The target is a DUF5680 domain-containing protein from Enterobacterales.

Target sequence: MIPFLVEANHFLYSHPDNVIIKNSPNGDMQLIEYCRGEYIYRNYYIGYRKVNGIILVLKNKKPIWIMTYEGGVSNIDTSDGHVNSINKFVRQNLARSTIIQAIRGPSEFHTDKMSYRNRFFGSINKFNGIETVTGEGKVIIYTLMYSGSNVII

Starting minibinder sequence: MREKLKKLVERAKKNGESPRDILASVAMFLFDQGDEDSQHLAQIALRKLRNDEDKEEFIKRLLQ

Predicted starting complex, target first:
């Protein structure tokens, strides 16, 4: 599962052209999907500035892993262009995930304008954590909470 | 550790950051300390961030 999760992150978040955003079957959520062999990655979410979502990994059409998340841009009055820039930076960090650090992005990644940080407790089988982006002056501009586990049943 | 945490919180409040964002900064600071007590406090901070629990009171107690 971990290699597939990393593969999905790299494919979906390295290039916007790789992403097809669909409506969920009932039309209430956005859906981003990646399929390879017996594995399916599904990201169901609502929102833009603030998001709530669920990521599932399925094997042979059965859910085997789940992560829920909630968060987004700190100031809702942030311009659309700046929100897009922050979200792009977060996606670029998700595309930096590895077999060793497969939950969201790397522990940290810094540029001259923005810094990404990601911290969690537990393991791929049961975890909870937080990712942030700080801007100029080390001011928090994005915060996202997440938790997840493998699925048994 | 407490003096750095006080300065972090004071700056965040001066910048108009929300209690949620202040607590997120506090959690990141506690994670970075590396010791077992700070890691435990970071865990509590994450729980309060996930749940609708009083963030300001927790931050106050950390600074006392």
């Amino acid at each position: 599962m971990i290699p597939f999760l990393v593969e999905a992150n790299h494919f979906l978040y390295s290039h916007p052209d790789n992403v097809i955003i669909k409506n969920s079957p009932n039309g209430d959520m956005q859906l981003i999907e990646y399929c390879r062999g017996e594995y399916i990655y599904r990201n169901y979410y609502i929102g833009y500035r603030k998001v709530n979502g669920i990521i599932l990994v399925l094997k042979n059409k059965k859910p085997i892993w789940i992560m829920t998340y909630e968060g987004g841009v700190s100031n809702i009055d942030t311009s659309d262009g700046h929100v897009n820039s922050i979200n792009k930076f977060v996606r670029q960090n998700l595309a930096r995930s590895t077999i060793i650090q497969a939950i969201r992005g790397p522990s940290e990644f810094h540029t001259d304008k923005m810094s990404y940080r990601n911290r969690f407790f537990g393991s791929i089988n049961k975890f909870n954590g937080i990712e942030t982006v700080t801007g100029e002056g080390k001011v928090i501009i994005y915060t996202l909470m997440y938790s997840g586990s493998n699925v048994i049943i | 550790m407490r003096e750095k945490l006080k300065k972090l919180v004071e700056r965040a409040k001066k910048n108009g950051e929300s209690p949620r964002d202040i607590l997120a900064s506090v959690a990141m600071f506690l994670f970075d300390q590396g010791d077992e007590d700070s890691q435990h406090l970071a865990q509590i901070a994450l729980r309060k961030l996930r749940n609708d629990e009083d963030k300001e009171e927790f931050i106050k107690r950390l600074l006392q």

Every structure and effect on binding described here is a computed prediction, not a measurement.

## Design 1: S25F and D32Q

The binder replacements S25F and D32Q give a large predicted loss. In the starting design, Ser25 on helix 2 grazes target Ile140, and Asp32 forms a salt bridge with target Arg119. The new design cannot be placed reliably on the target. The lost charge pair or crowding by the phenyl ring could be responsible.

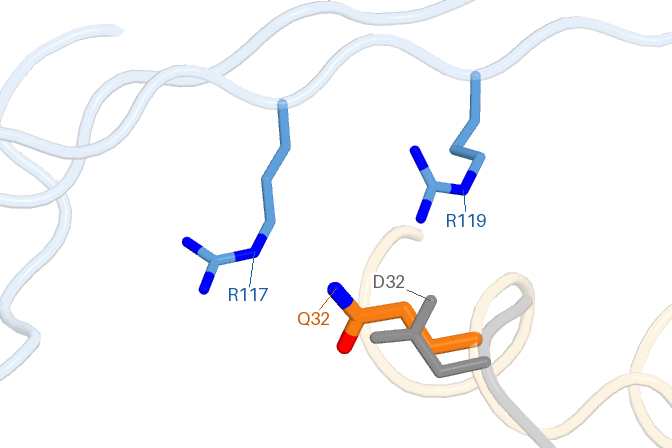
D32Q beside target Arg117 and Arg119, with the old side chain gray, the new one orange and target residues blue. Here and below, any dashes link polar atoms that lie close in one sampled model; the text goes by what most predictions agree on, which may be fewer bonds.

## Design 2: M28V and F31D

With M28V and F31D, the design ranks far lower than the start. Binder Met28 lies across target Arg117, Arg119, Ile130, Glu131 and Thr132, while Phe31 rests on target Arg119 and Phe121. No dependable binding arrangement emerges after the change. Shortening one side chain and putting a charge beside an aromatic ring may together spoil the cover over this patch.

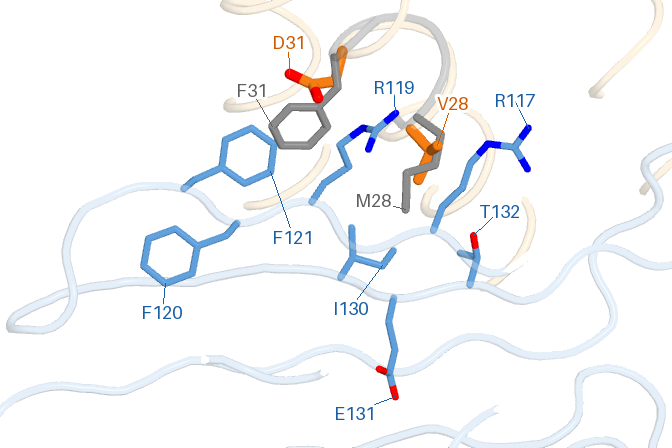
M28V and F31D among target Arg117, Arg119, Phe121, Ile130 and Thr132.

## Design 3: R20A and D21F

R20A with D21F is predicted to weaken binding greatly. Binder Arg20 pairs with target Glu70, though it also sits near the like charge of target Lys50. Binder Asp21 hydrogen-bonds to target Ser74 and leans on Ile140. Neither new side chain can make those polar bonds, and the binder's position becomes uncertain. The start remains the running best.

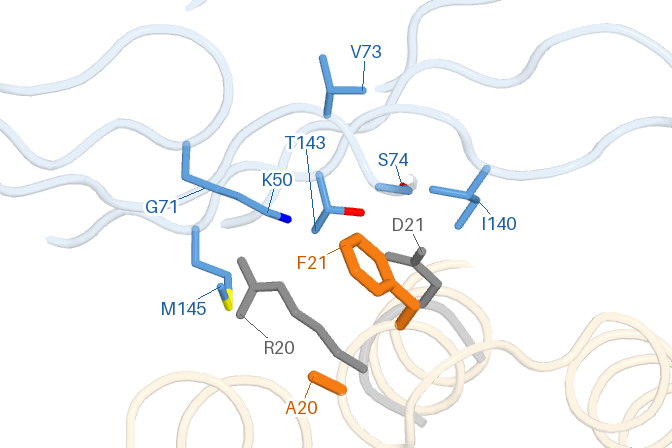
R20A and D21F near target Lys50, Ser74, Ile140 and Thr143.

## Design 4: F31A and L49M

F31A and L49M make a better predicted binder, which becomes the running best. Ala31 still touches target Arg119 and Phe121, so a ring seems unnecessary there. On helix 3, Met49 keeps the leucine's contact with target Met145 and also reaches Ile130, which may suit its longer, flexible chain.

Elsewhere, binder Glu17 gains a hydrogen bond to the backbone of target Ile140, and binder Gln43 gains one to target Asn128. Binder Asp32, however, now lies near the like charge of target Glu108. Neither replacement can be credited alone.

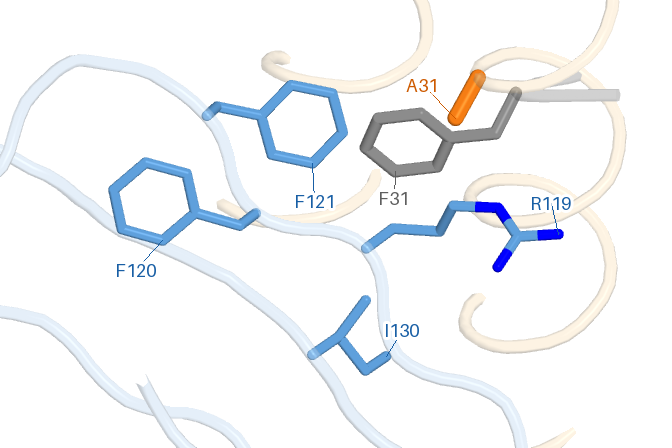
F31A against target Arg119, Phe121 and Ile130.

## Design 5: E17Q and M28I

The predicted effect of E17Q and M28I is positive, and both are carried forward. In the loop before helix 2, Gln17 stays against target Val139 but loses the glutamate's bond to the Ile140 backbone. Ile28 retains target Arg117, Arg119 and Thr132 while giving up Ile130. These contacts do not explain the gain, although a stiffer isoleucine might cost less to fix in place than methionine.

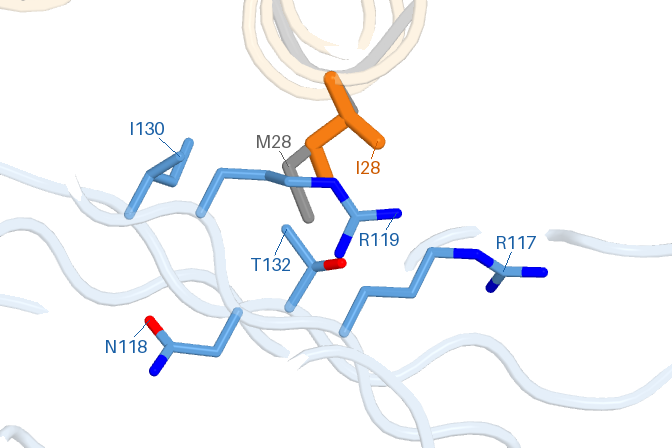
M28I with target Arg117, Arg119, Ile130 and Thr132.

## Design 6: L46R and M49F

L46R and M49F produce a much poorer predicted binder. Leu46 on helix 3 sits in a nonpolar patch formed by target Phe121, Ile130 and Met145. Arginine keeps part of that contact and hydrogen-bonds to target Asn128, but leaves Met145. Phe49 finds no stable partner where methionine met target Ile130 and Met145. Loss of hydrophobic packing at both positions is a likely cause.

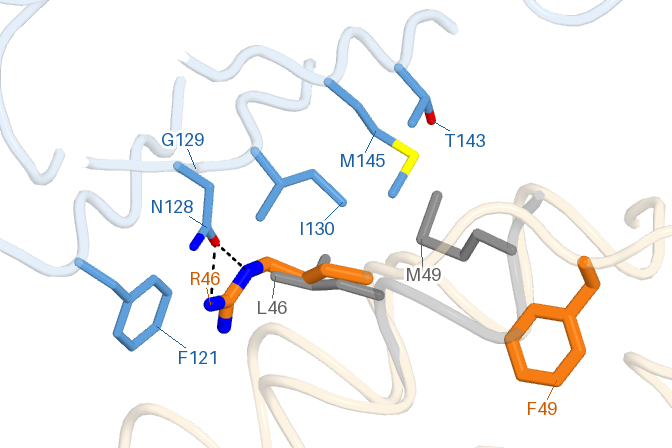
L46R and M49F around target Phe121, Asn128, Ile130 and Met145.

## Design 7: I28T and A31Y

The design carrying I28T and A31Y ranks lower than the running best. Thr28 touches only target Arg119, dropping Arg117 and Thr132. Tyr31 keeps the alanine's partners and adds target Phe120, including a hydrogen bond to its backbone. That addition apparently fails to offset the reduced packing at position 28 and the lost bond from binder Gln43 to target Asn128.

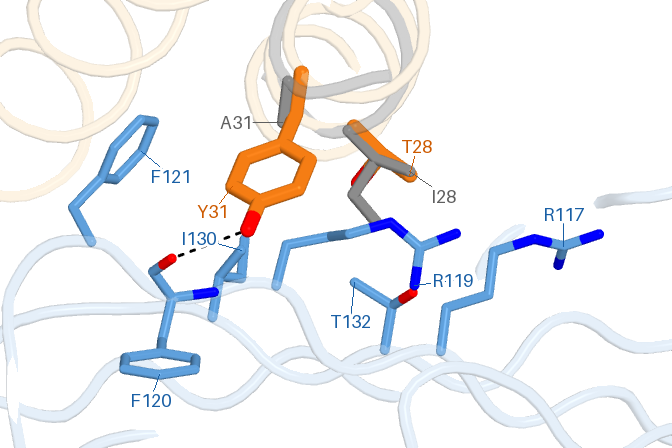
I28T and A31Y beside target Arg117, Arg119, Phe120, Phe121 and Thr132.

## Design 8: R20Q and A31S

R20Q and A31S leave predicted binding about the same and are not kept. Gln20 gives up the salt bridge to target Glu70 and only brushes Met145, while Ser31 meets target Arg119 and Phe121 as alanine does. Binder Asp21 also loses a hydrogen bond that it makes to target Thr143 in the running best. Neither polar link appears essential.

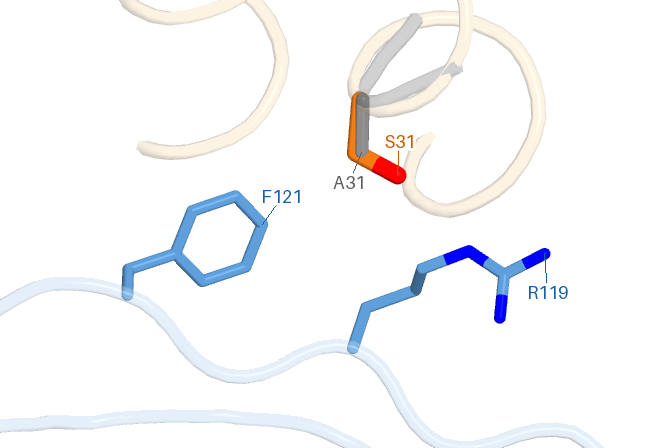
A31S next to target Arg119 and Phe121.

## Design 9: A24N and L46V

A24N together with L46V brings a large predicted loss. Ala24 on helix 2 lightly touches target Ile130, Thr132, Ile140 and Thr143, and asparagine adds hydrogen bonds to both threonines. Yet binder Asp21 loses its bonds to target Ser74 and Thr143, and binder Arg20 loses its salt bridge. Val46 reaches only target Ile130, abandoning Phe121 and Met145. The asparagine may displace its neighbours, and the valine may be too short to span its patch.

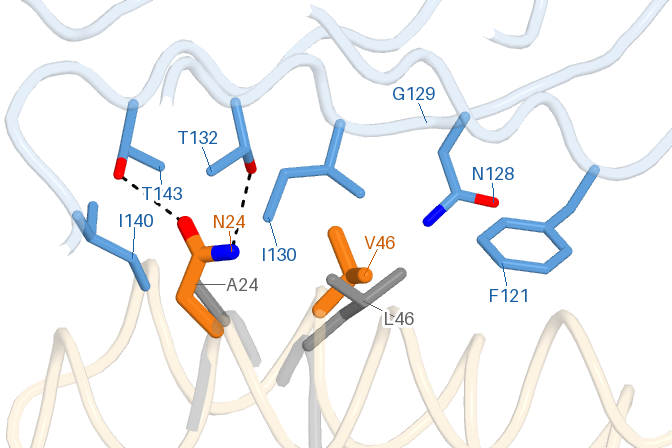
A24N and L46V with target Phe121, Ile130, Thr132, Ile140 and Thr143.

## Design 10: R20N and D21T

For R20N and D21T, the predicted effect is strongly negative. Asn20 loses target Glu70 and makes no lasting contact. Thr21 still rests on target Ile140 but no longer bonds to Ser74 or Thr143. Since design 8 tolerates losing both the Glu70 and Thr143 links, suspicion falls on binder Asp21 and its bond to target Ser74, though that replacement is not tested alone.

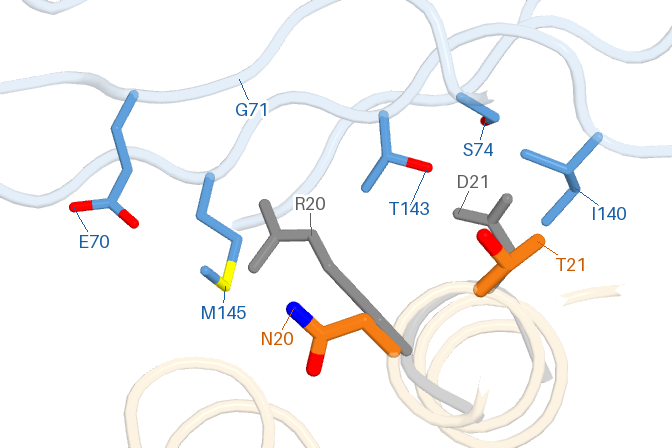
R20N and D21T near target Glu70, Ser74, Ile140 and Thr143.

## Design 11: D32T and A42M

D32T and A42M are predicted to weaken binding sharply. Threonine cannot keep the salt bridge to target Arg119, and methionine adds bulk where Ala42 on helix 3 just reaches target Phe121. The modelled complex is too uncertain to show new contacts. As in design 1, removing the charge of Asp32 coincides with enlarging a small residue, so the cause stays open.

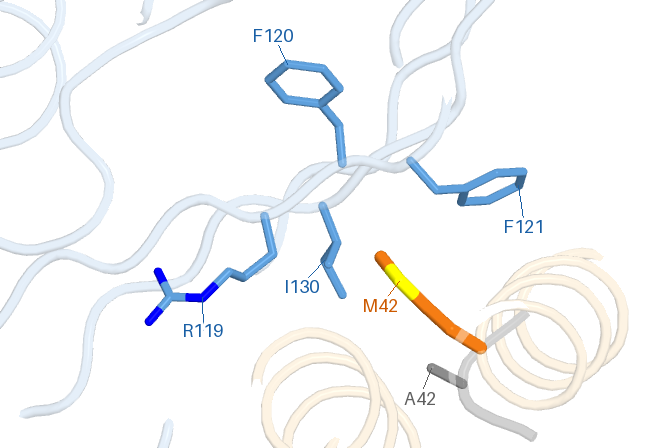
A42M beside target Arg119, Phe121 and Ile130.

## Design 12: S25H and A45I

S25H and A45I yield a predicted gain, making this the running best. His25 settles against target Ile140, which serine only grazes. Position 45 has no steady contact with the target before or after, so any contribution from isoleucine is probably indirect. Binder Leu46 adds target Gly129 and binder Arg50 bonds to the backbone of target Tyr146, while binder Gln43 loses its bond to target Asn128. A ring evidently can fit at position 25, which makes size alone a poor explanation for design 1.

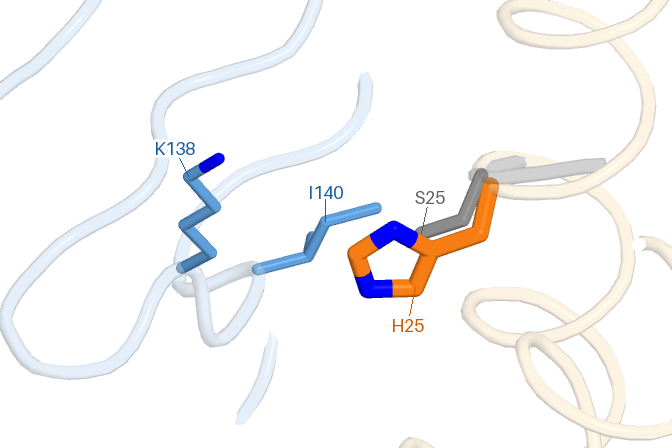
S25H with target Lys138 and Ile140.

## Design 13: A27V and Q39N

With A27V and Q39N, the design ranks about level with the running best, which stands. Val27 reaches target Phe121 where alanine does not, and Asn39 skims that ring much as glutamine does. Binder Arg20 gains a bond to the backbone of target Thr143, while binder Arg50 loses its bond to target Tyr146. These changes may be minor or may cancel.

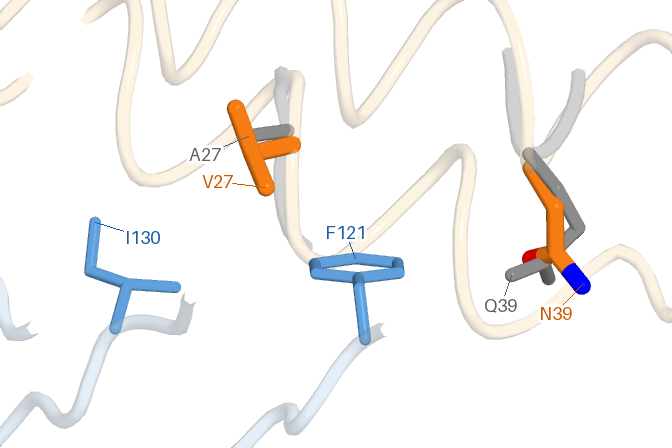
A27V and Q39N near target Phe121 and Ile130.

## Design 14: F29A and Q39N

The predicted effect of F29A and Q39N is neutral, and neither is retained. Binder position 29 does not engage the target as either phenylalanine or alanine. Asn39 sits more firmly against target Phe121 than glutamine does. As in design 13, extra contact with this ring brings no evident benefit.

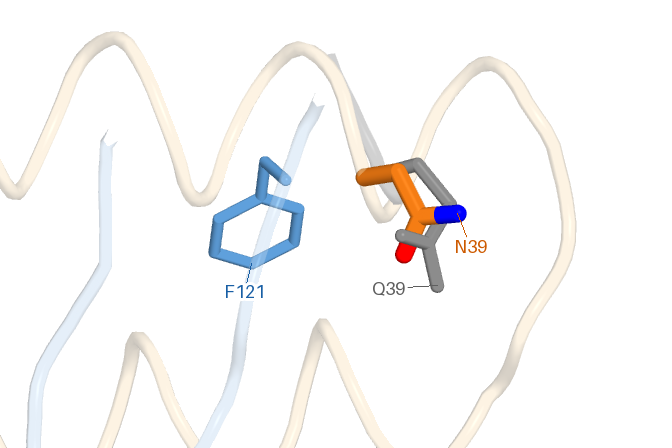
Q39N beside target Phe121.

## Design 15: D32E and L46R

Combining D32E and L46R gives a far poorer predicted binder. Glu32 forms salt bridges with both target Arg117 and Arg119 and escapes the like charge of Glu108, which looks favorable. Arg46 hydrogen-bonds to the backbone of target Gly129 and Tyr146, but loses the leucine's packing against Phe121 and Ile130. Both designs containing L46R fall far behind, suggesting that added polar bonds do not make up for incomplete cover of this nonpolar patch.

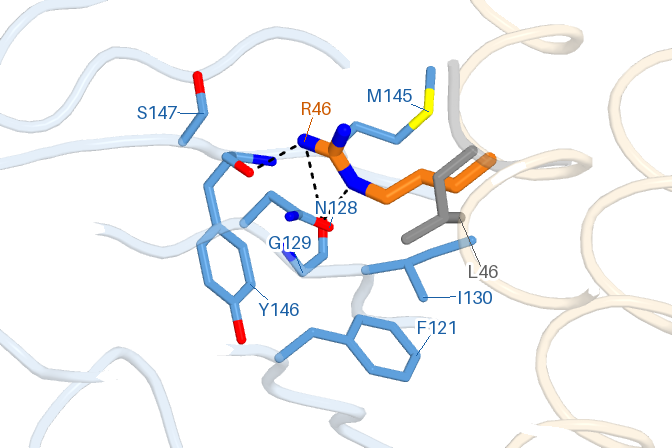
L46R among target Phe121, Gly129, Ile130, Met145 and Tyr146.

## Design 16: A42G and R47Q

A42G and R47Q bring neither a predicted gain nor a loss, so the running best is unchanged. Gly42 retains only slight contact with target Phe121, against which alanine now packs, and position 47 stays off the interface. Binder Gln39 comes to rest on target Phe121, perhaps compensating. Binder Leu46 trades target Met145 for Asn128 but still holds Phe121 and Ile130.

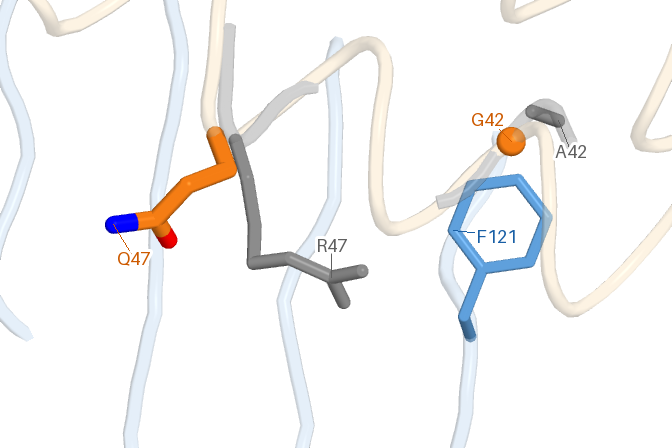
A42G and R47Q, shown with target Phe121.

## Design 17: N15K and L41R

Predicted binding is essentially unchanged by N15K and L41R, and they are not adopted. Lys15 on helix 1 lies against target Val139 just as asparagine does, while position 41 has no consistent target partner in either form. Both sites appear to tolerate a positive charge.

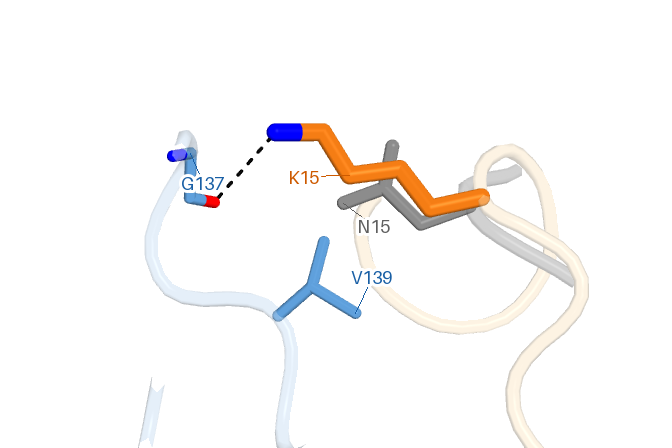
N15K next to target Gly137 and Val139.

## Design 18: R20L and M49I

The design with R20L and M49I ranks about the same as the running best and does not displace it. Leu20 exchanges the salt bridge to target Glu70 for packing against Thr143. Ile49 keeps target Met145 but loses Ile130, and binder Leu46 slips off target Met145. Binder Arg50 takes over the pairing with target Glu70, which may offset these losses.

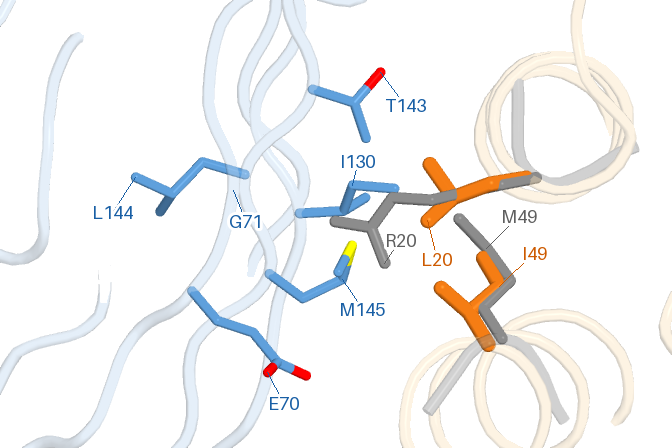
R20L and M49I near target Glu70, Ile130, Thr143 and Met145.

## The best design

Design 12 is the overall best. It carries E17Q, S25H, M28I, F31A, A45I and L49M, ranks far higher than the start, and has a confidently predicted interface.

Final sequence: MREKLKKLVERAKKNGQSPRDILAHVAIFLADQGDEDSQHLAQIILRKMRNDEDKEEFIKRLLQ

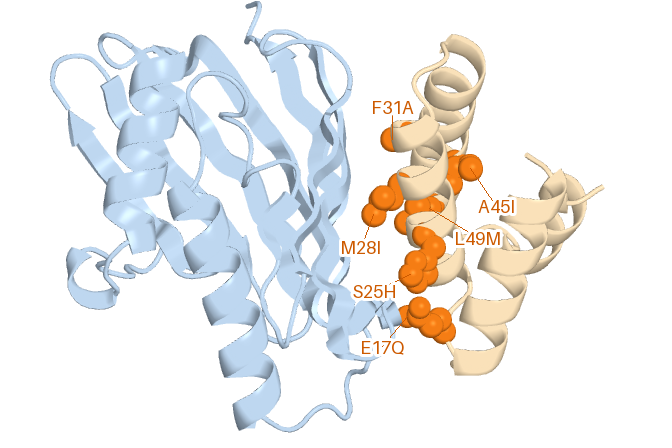
The whole final complex, with the target pale blue, the binder pale orange and side chains that differ from the start as orange spheres.

## What the predictions favor

The predictions favor a binder that lays helices 2 and 3 across the target's strands and covers target Phe121, Ile130 and Met145 with medium-sized nonpolar side chains. Because replacements come in pairs, each preference is an inference. Leucine is favored at binder position 46, where both arginine and valine accompany large predicted losses. Position 49 suits methionine and tolerates isoleucine, whereas phenylalanine loses contact.

On helix 2, the favored pattern is Asp21 bonding to target Ser74, a small Ala24, His25 against target Ile140, and Ile28 across target Arg117, Arg119 and Thr132. Alanine or serine suffices at binder position 31, and an acidic residue at 32 is worth keeping opposite target Arg119. Binder positions 15, 20, 27, 29, 39, 41 and 47 each accept some change with little predicted effect.

The changes to avoid are removing the binder's acidic side chains at 21 and 32, enlarging Ala24 or Ala42, and putting shorter or polar residues at 28 or 46. New hydrogen bonds and salt bridges do not rescue predicted binding in the designs that give up packing at these last two positions and rank lower, so that nonpolar fit deserves priority.